# Substitutions in a nanobody against a Clostridium DUF1659 protein

A lone lysine stood among the acidic and hydrophobic helical residues at one site on a DUF1659 domain-containing protein from Clostridium. This protein was the target of a 125-residue nanobody. Every structure and outcome described here was computed, and no binding was measured.

Target sequence: MAATLTDNKLVIRYKVGVNEAGRDIFKQQTLKNINPEVTDEKLVEISDLVAAVLDYSVAAVRKDQSFALSR

Starting nanobody: QVQLQESGGGLVQAGGSLRLSCAASGHKLSNYPAGWFRQAPGKEREFVGAITDDKLFTSYADSVKDRFTISRDNAKNTVYLEMNNLKPEDTAVYYCAALRRRRKLDTGGGQLAYWGQGTQVTVSS

Co-folded model of the target and the binder:
């Protein structure tokens, strides 16, 4: 039984503002097709770059992976 | 004094190609991730794509995937965006950006990234 990585995504949740009722507004950016050799430190650096340029605050960063099982 | 300067924009017909360049002075791009962003009139600035310092990570917005390619030439301190099969909806001012410093030693306030003044890309139908 072998597991093959079929999906490797960086999911970044940003706080982008506050609505009229005072509640936080969030957006999500998904970066797909991440080379599995990329370190977590470098992925966080990418999230920091995106947040800085778009003037957002990073609320959460996670890595989502999917695998196919084969014989 | 750090400057990022985009170039290579212009007017192109739909289906055409352009190569944007982003040259830096006063900052060693080879040590940091870099990316491209764009803003069309009346719209929010959006992510186009990014590349890590070691080039192992490249990622693109869904709207440009398979048409745009980010590369970097660390010896020339330059990041590129190759745009193929351009569409009218790609019309925007394009900005390059680079992270200012590595996260683990960042003790200060201020700007985490540098970005340039942008270069206009116009794709006619």
């Amino acid at each position: 039984m072998a597991a093959t990585l079929t999906d490797n995504k960086l999911v970044i949740r940003y706080k982008v503002g506050v609505n009229e009722a005072g509640r936080d507004i969030f957006k999500q950016q998904t970066l797909k097709n991440i080379n599995p050799e990329v370190t977590d430190e470098k992925l966080v650096e990418i999230s920091d770059l995106v947040a800085a340029v778009l003037d957002y605050s990073v609320a959460a960063v996670r890595k989502d992976q999917s695998f196919a099982l084969s014989r | 004094q750090v400057q990022l300067q985009e170039s290579g924009g212009g007017l192109v017909q739909a289906g055409g190609s352009l190569r944007l360049s982003c040259a830096a002075s006063g900052h060693k791009l080879s040590n940091y991730p870099a990316g491209w962003f764009r803003q069309a009139p009346g719209k929010e600035r959006e992510f186009v794509g990014a590349i890590t310092d070691d080039k192992l990570f490249t990622s693109y917005a869904d709207s440009v995937k398979d048409r745009f390619t980010i590369s970097r030439d660390n010896a020339k301190n330059t990041v590129y965006l190759e745009m193929n099969n351009l569409k009218p909806e790609d019309t925007a001012v394009y900005y390059c950006a680079a992270l200012r410093r590595r996260r683990k030693l960042d003790t200060g306030g201020g700007q985490l990234a540098y970005w340039g003044q942008g270069t206009q890309v116009t794709v006619s139908s």

Numbering runs sequentially along each chain rather than by an antibody scheme. In the starting model, the nanobody's framework and CDR2 covered a hydrophobic patch, while its CDR3 lay beside the target's E45 and D48. Each mutant was made from, and compared with, the best design so far, called the incumbent.

## R102Y

The calculation neither favored nor disfavored R102Y in CDR3. The arginine had formed a salt bridge with target E45 while lying near the like-charged target K42. Tyrosine made no steady contact, and binder R103 lost its bridge to target D48. Binder R101 took over E45, perhaps compensating.

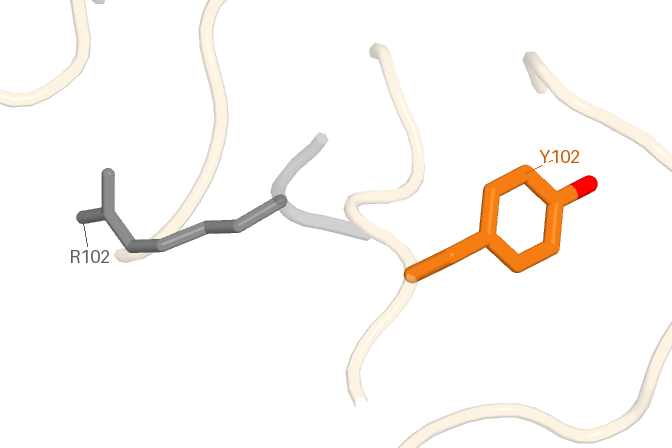
R102Y, with the old binder laid onto the new pose; close-ups show old side chains in gray, new ones in orange and target residues in blue, though none is near enough here. In every panel, a dashed line is a polar contact in that particular model; only those that persist from model to model count as bonds in the text.

## R103F

R103F left the ranking about level. A salt bridge to target D48 gave way to phenylalanine packing against target E41, so that bridge appeared replaceable.

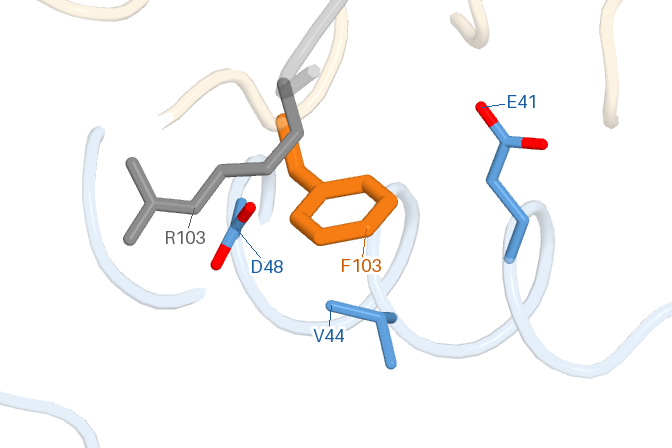
R103F with target E41, V44 and D48.

## T52R/L112Y

T52R/L112Y was strongly disfavored by the calculation. In CDR2, T52 had packed against target I46, while L112 in CDR3 had only grazed target A52. The mutant could not be placed with confidence, so its contacts offered no explanation. Arginine may have been too bulky and charged to sit beside I46, but neither substitution was tested alone.

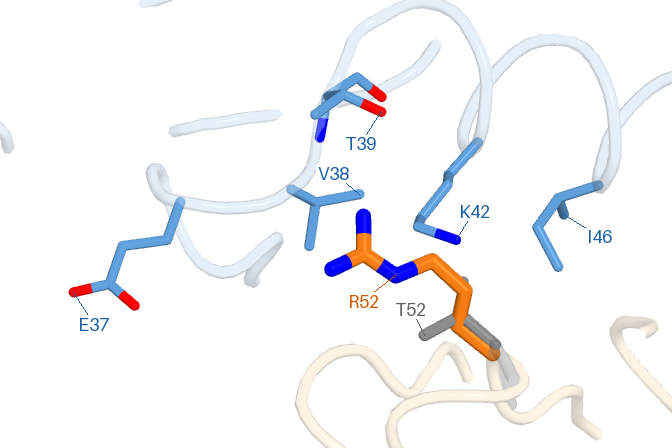
T52R, with the mutant laid onto the earlier pose, near target E37, V38, T39, K42 and I46.

## R102N/R103N

The calculation was indifferent to R102N/R103N. Neither asparagine held a steady contact, so the salt bridges to target E45 and D48 disappeared, as did the like-charge approach to target K42. Exposed ion pairs compete with water, which may be why these seemed to contribute little.

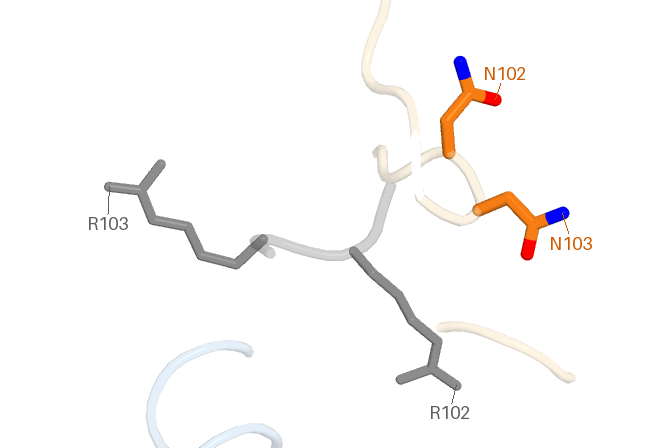
R102N/R103N, with the old binder laid onto the new pose and no target residue close enough to draw.

## F57T/L99I

F57T/L99I ranked alongside the incumbent. F57 in CDR2 had packed against target L31, I34, V38, L43 and I46. Threonine kept only I34 but hydrogen-bonded to the backbone of target N35. In CDR3, L99 had touched target E45, D48 and L49, whereas isoleucine kept just L49. A new hydrogen bond from binder E44 to target Y56 may have helped offset the lost packing.

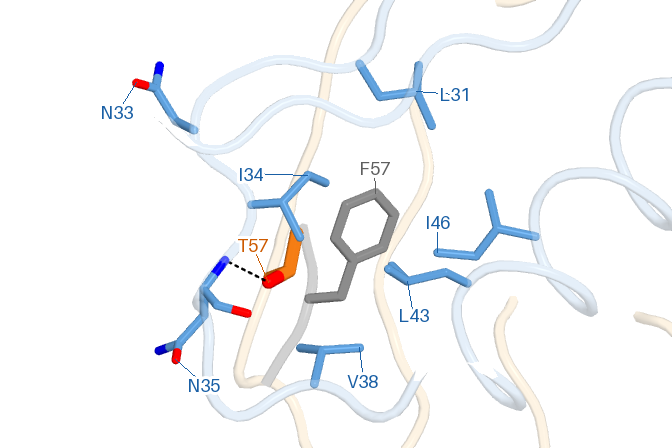
F57T with target L31, N33, I34, N35, V38, L43 and I46.

## L99P/R102Y

L99P/R102Y was likewise neither favored nor disfavored. Proline still packed on target L49 but gave up leucine's contacts with target E45 and D48, and tyrosine merely brushed E45 in place of a salt bridge. Binder E44 again reached target Y56.

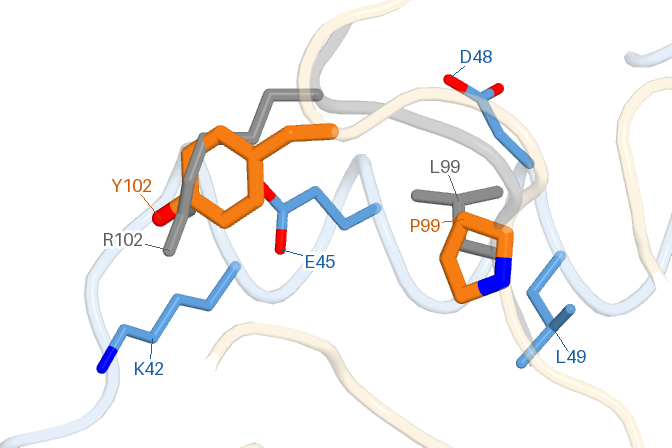
L99P/R102Y with target K42, E45, D48 and L49.

## R102K

R102K made no appreciable difference to the calculation. Lysine retained the positive charge, yet it packed against target E45 without the salt bridge and no longer crowded target K42. Binder R103 added packing on target D48.

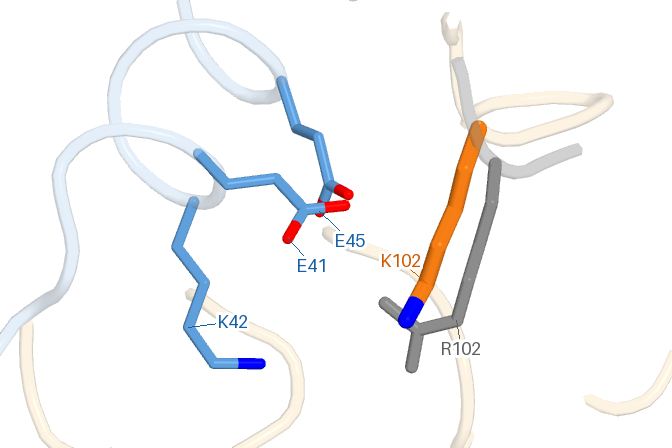
R102K with target E41, K42 and E45.

## R102L

The calculation showed no preference for R102L. Leucine found no steady partner, and binder R103 lost target D48, but binder R101 formed salt bridges with target E41 and E45. As with R102Y, a neighboring arginine seemed able to stand in.

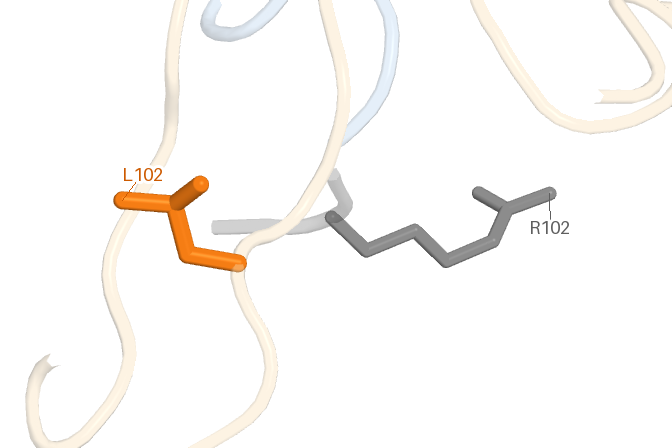
R102L, with the old binder laid onto the new pose and no target residue close enough to draw.

## P33R

P33R in CDR1 came out about even. Arginine preserved proline's packing on target E45 and I46 and added a salt bridge to E45, but brought positive charge near target K42. Binder D54 gained a bridge to K42, while binder R102 and R103 lost theirs to the target's acids. Gains and losses plausibly canceled.

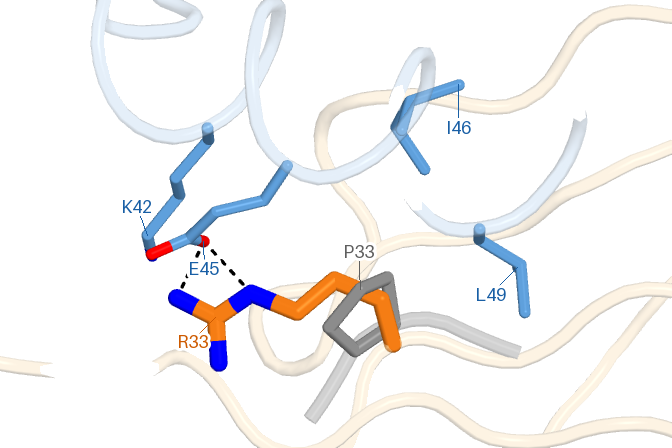
P33R with target K42, E45, I46 and L49.

## L56K/L99G

With L56K/L99G, the ranking hardly moved. L56 in CDR2 had packed on target E37; lysine formed a salt bridge with it and a backbone hydrogen bond to target N35. Glycine gave up nearly all of L99's packing, although binder P33 now reached target L49. The bridges from binder R102 and R103 were lost, so the new charge pair may only have balanced other losses.

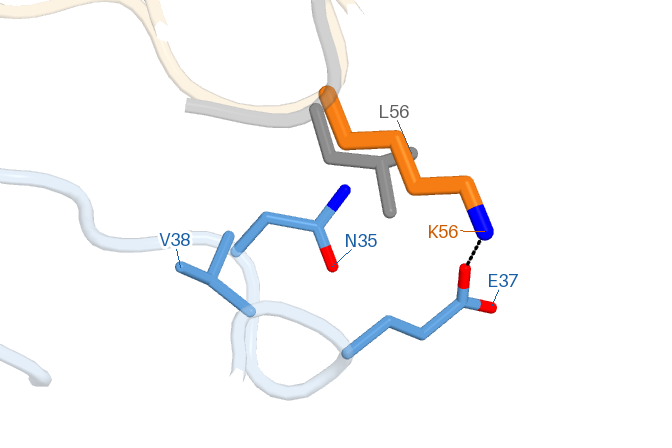
L56K with target N35, E37 and V38.

## R103L

R103L was neutral in the calculation. Leucine scarcely touched target D48, where arginine had formed a salt bridge, again suggesting that position 103 carried little of the interface.

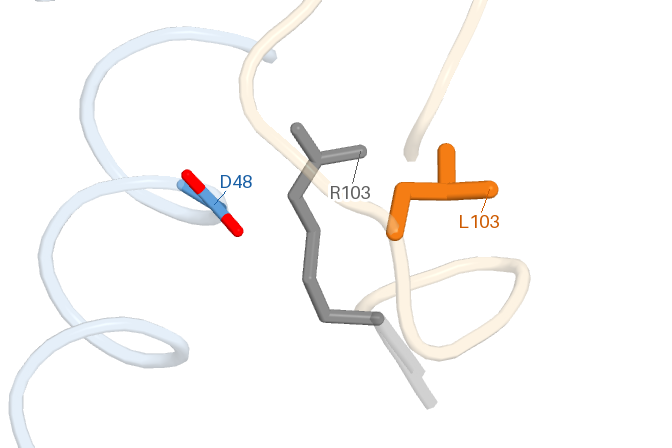
R103L with target D48.

## F57L/R103G

The calculation did not separate F57L/R103G from the incumbent. Leucine held on to target L31, I34 and V38 but lacked phenylalanine's reach to target L43 and I46. Glycine removed the bridge to target D48. The starting design therefore remained the incumbent.

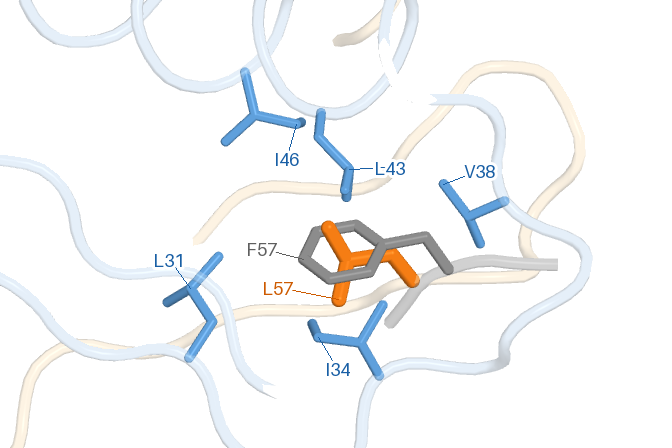
F57L with target L31, I34, V38, L43 and I46.

## D53E/L99R

D53E/L99R was favored by the calculation and became the incumbent. In CDR2, the longer glutamate kept aspartate's salt bridge to target K42 and added packing against it, despite nearing the like-charged target E45. R99 kept leucine's packing on target L49 and formed a salt bridge with target D48.

Arginine's hydrocarbon stem and charged tip could suit a hydrophobic residue next to an acid, but neither substitution was isolated, so the credit belonged to the pair. Elsewhere, binder E44 bonded to target Y56 and binder L112 packed on D48, while binder R102 lost its bridge to E45.

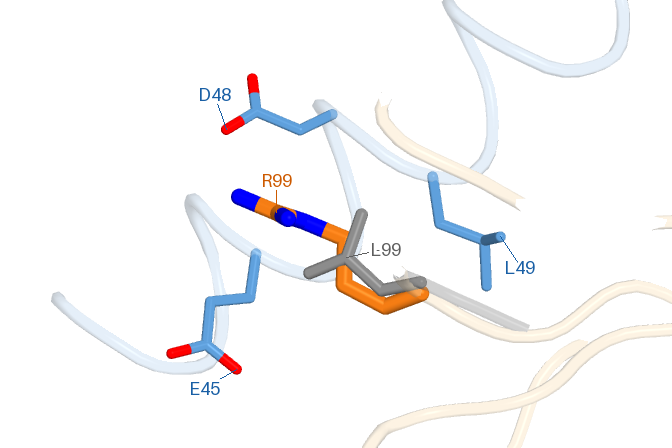
L99R with target E45, D48 and L49.

## R102W

R102W was neither favored nor disfavored against the new incumbent. R102 had by then only grazed target D48, and tryptophan made no steady contact, so there was apparently little to lose. The substitution was not kept.

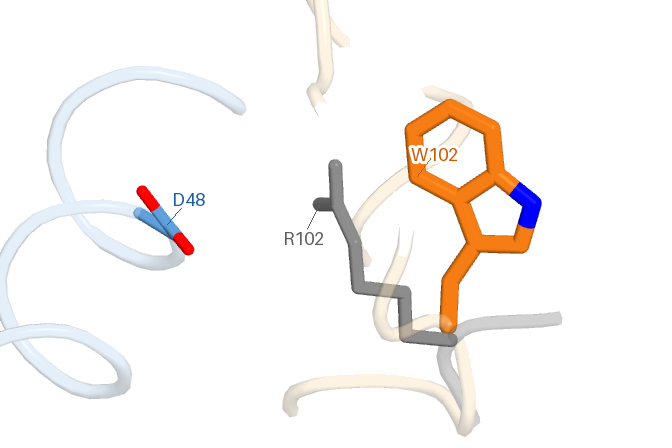
R102W with target D48.

## A97N

The calculation strongly disfavored A97N, at the base of CDR3. Alanine had lightly touched target L49 and V53, and asparagine packed against both. Meanwhile, binder R99 lost its bridge to target D48, binder L112 lost its packing there, and binder F37 lost target L54. A larger, polar amide on this hydrophobic surface probably paid for shedding water and displaced its neighbors.

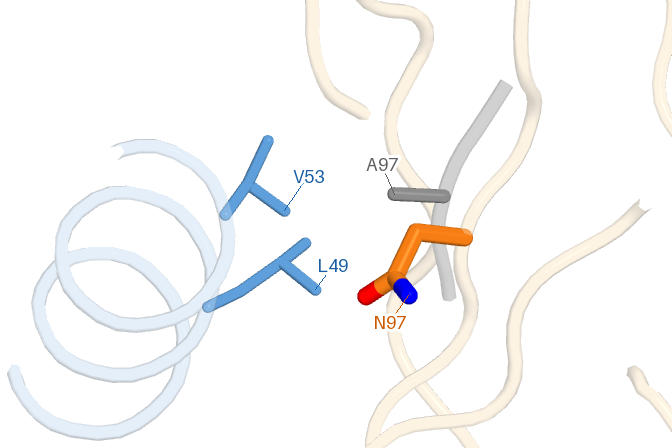
A97N with target L49 and V53.

## P33H

P33H was favored by the calculation and was carried forward. In the incumbent, proline had packed only on target I46. Histidine packed on target K42, E45 and I46 and hydrogen-bonded to E45. Binder D54 gained a salt bridge to K42, and binder R102 gained packing on target E41 and a backbone hydrogen bond to E45, although binder L112 left target D48.

A largely neutral histidine may have engaged E45 without the repulsion from K42 that arginine faced. The two were, however, tested in different backgrounds.

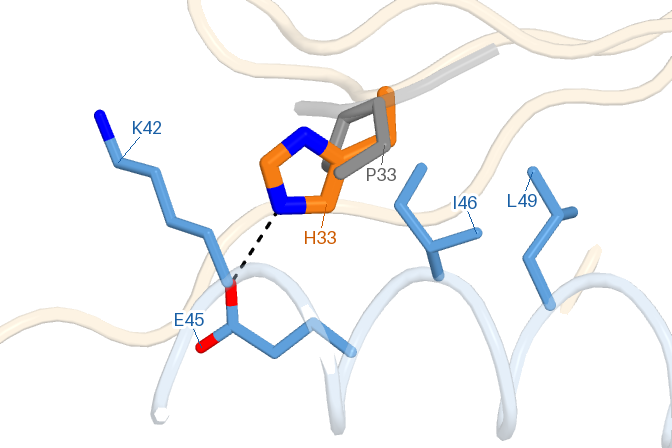
P33H with target K42, E45, I46 and L49.

## The resulting design

The best design carried P33H/D53E/L99R. The calculation strongly favored it over the start, with moderate confidence in the predicted interface.

Final nanobody: QVQLQESGGGLVQAGGSLRLSCAASGHKLSNYHAGWFRQAPGKEREFVGAITEDKLFTSYADSVKDRFTISRDNAKNTVYLEMNNLKPEDTAVYYCAARRRRRKLDTGGGQLAYWGQGTQVTVSS

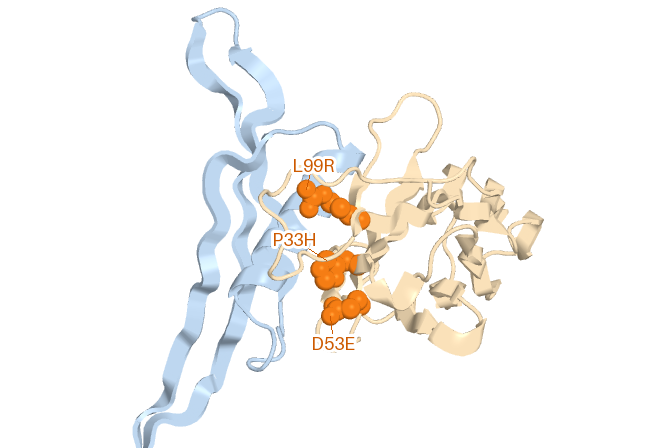
The whole final complex, with the target in pale blue, the binder in pale orange and side chains that differ from the start as orange spheres.

## What the predictions favored at this site

The modelled interface rested on hydrophobic packing. Binder F37, F47 and W115 covered target L31, V50, V53 and L54 between them, while binder A50, T52 and F57 met target I46. Binder E44 and D62 paired with target K27 and K32. Of these binder positions, only 52 and 57 were varied, and 57 tolerated smaller side chains in double mutants.

Along the charged helix, the predictions favored side chains that both packed and made a polar contact: histidine at binder position 33 against target E45, and the combination of glutamate at 53 against target K42 with arginine at 99 against target D48 and L49. Positions 102 and 103 accepted varied chemistry without a predicted gain.

The predictions argued against enlarging binder A97 to a polar residue beside target L49 and V53, and against combining arginine at 52 with tyrosine at 112. They favored keeping the small side chains beside the hydrophobic patch and matching the charges around it.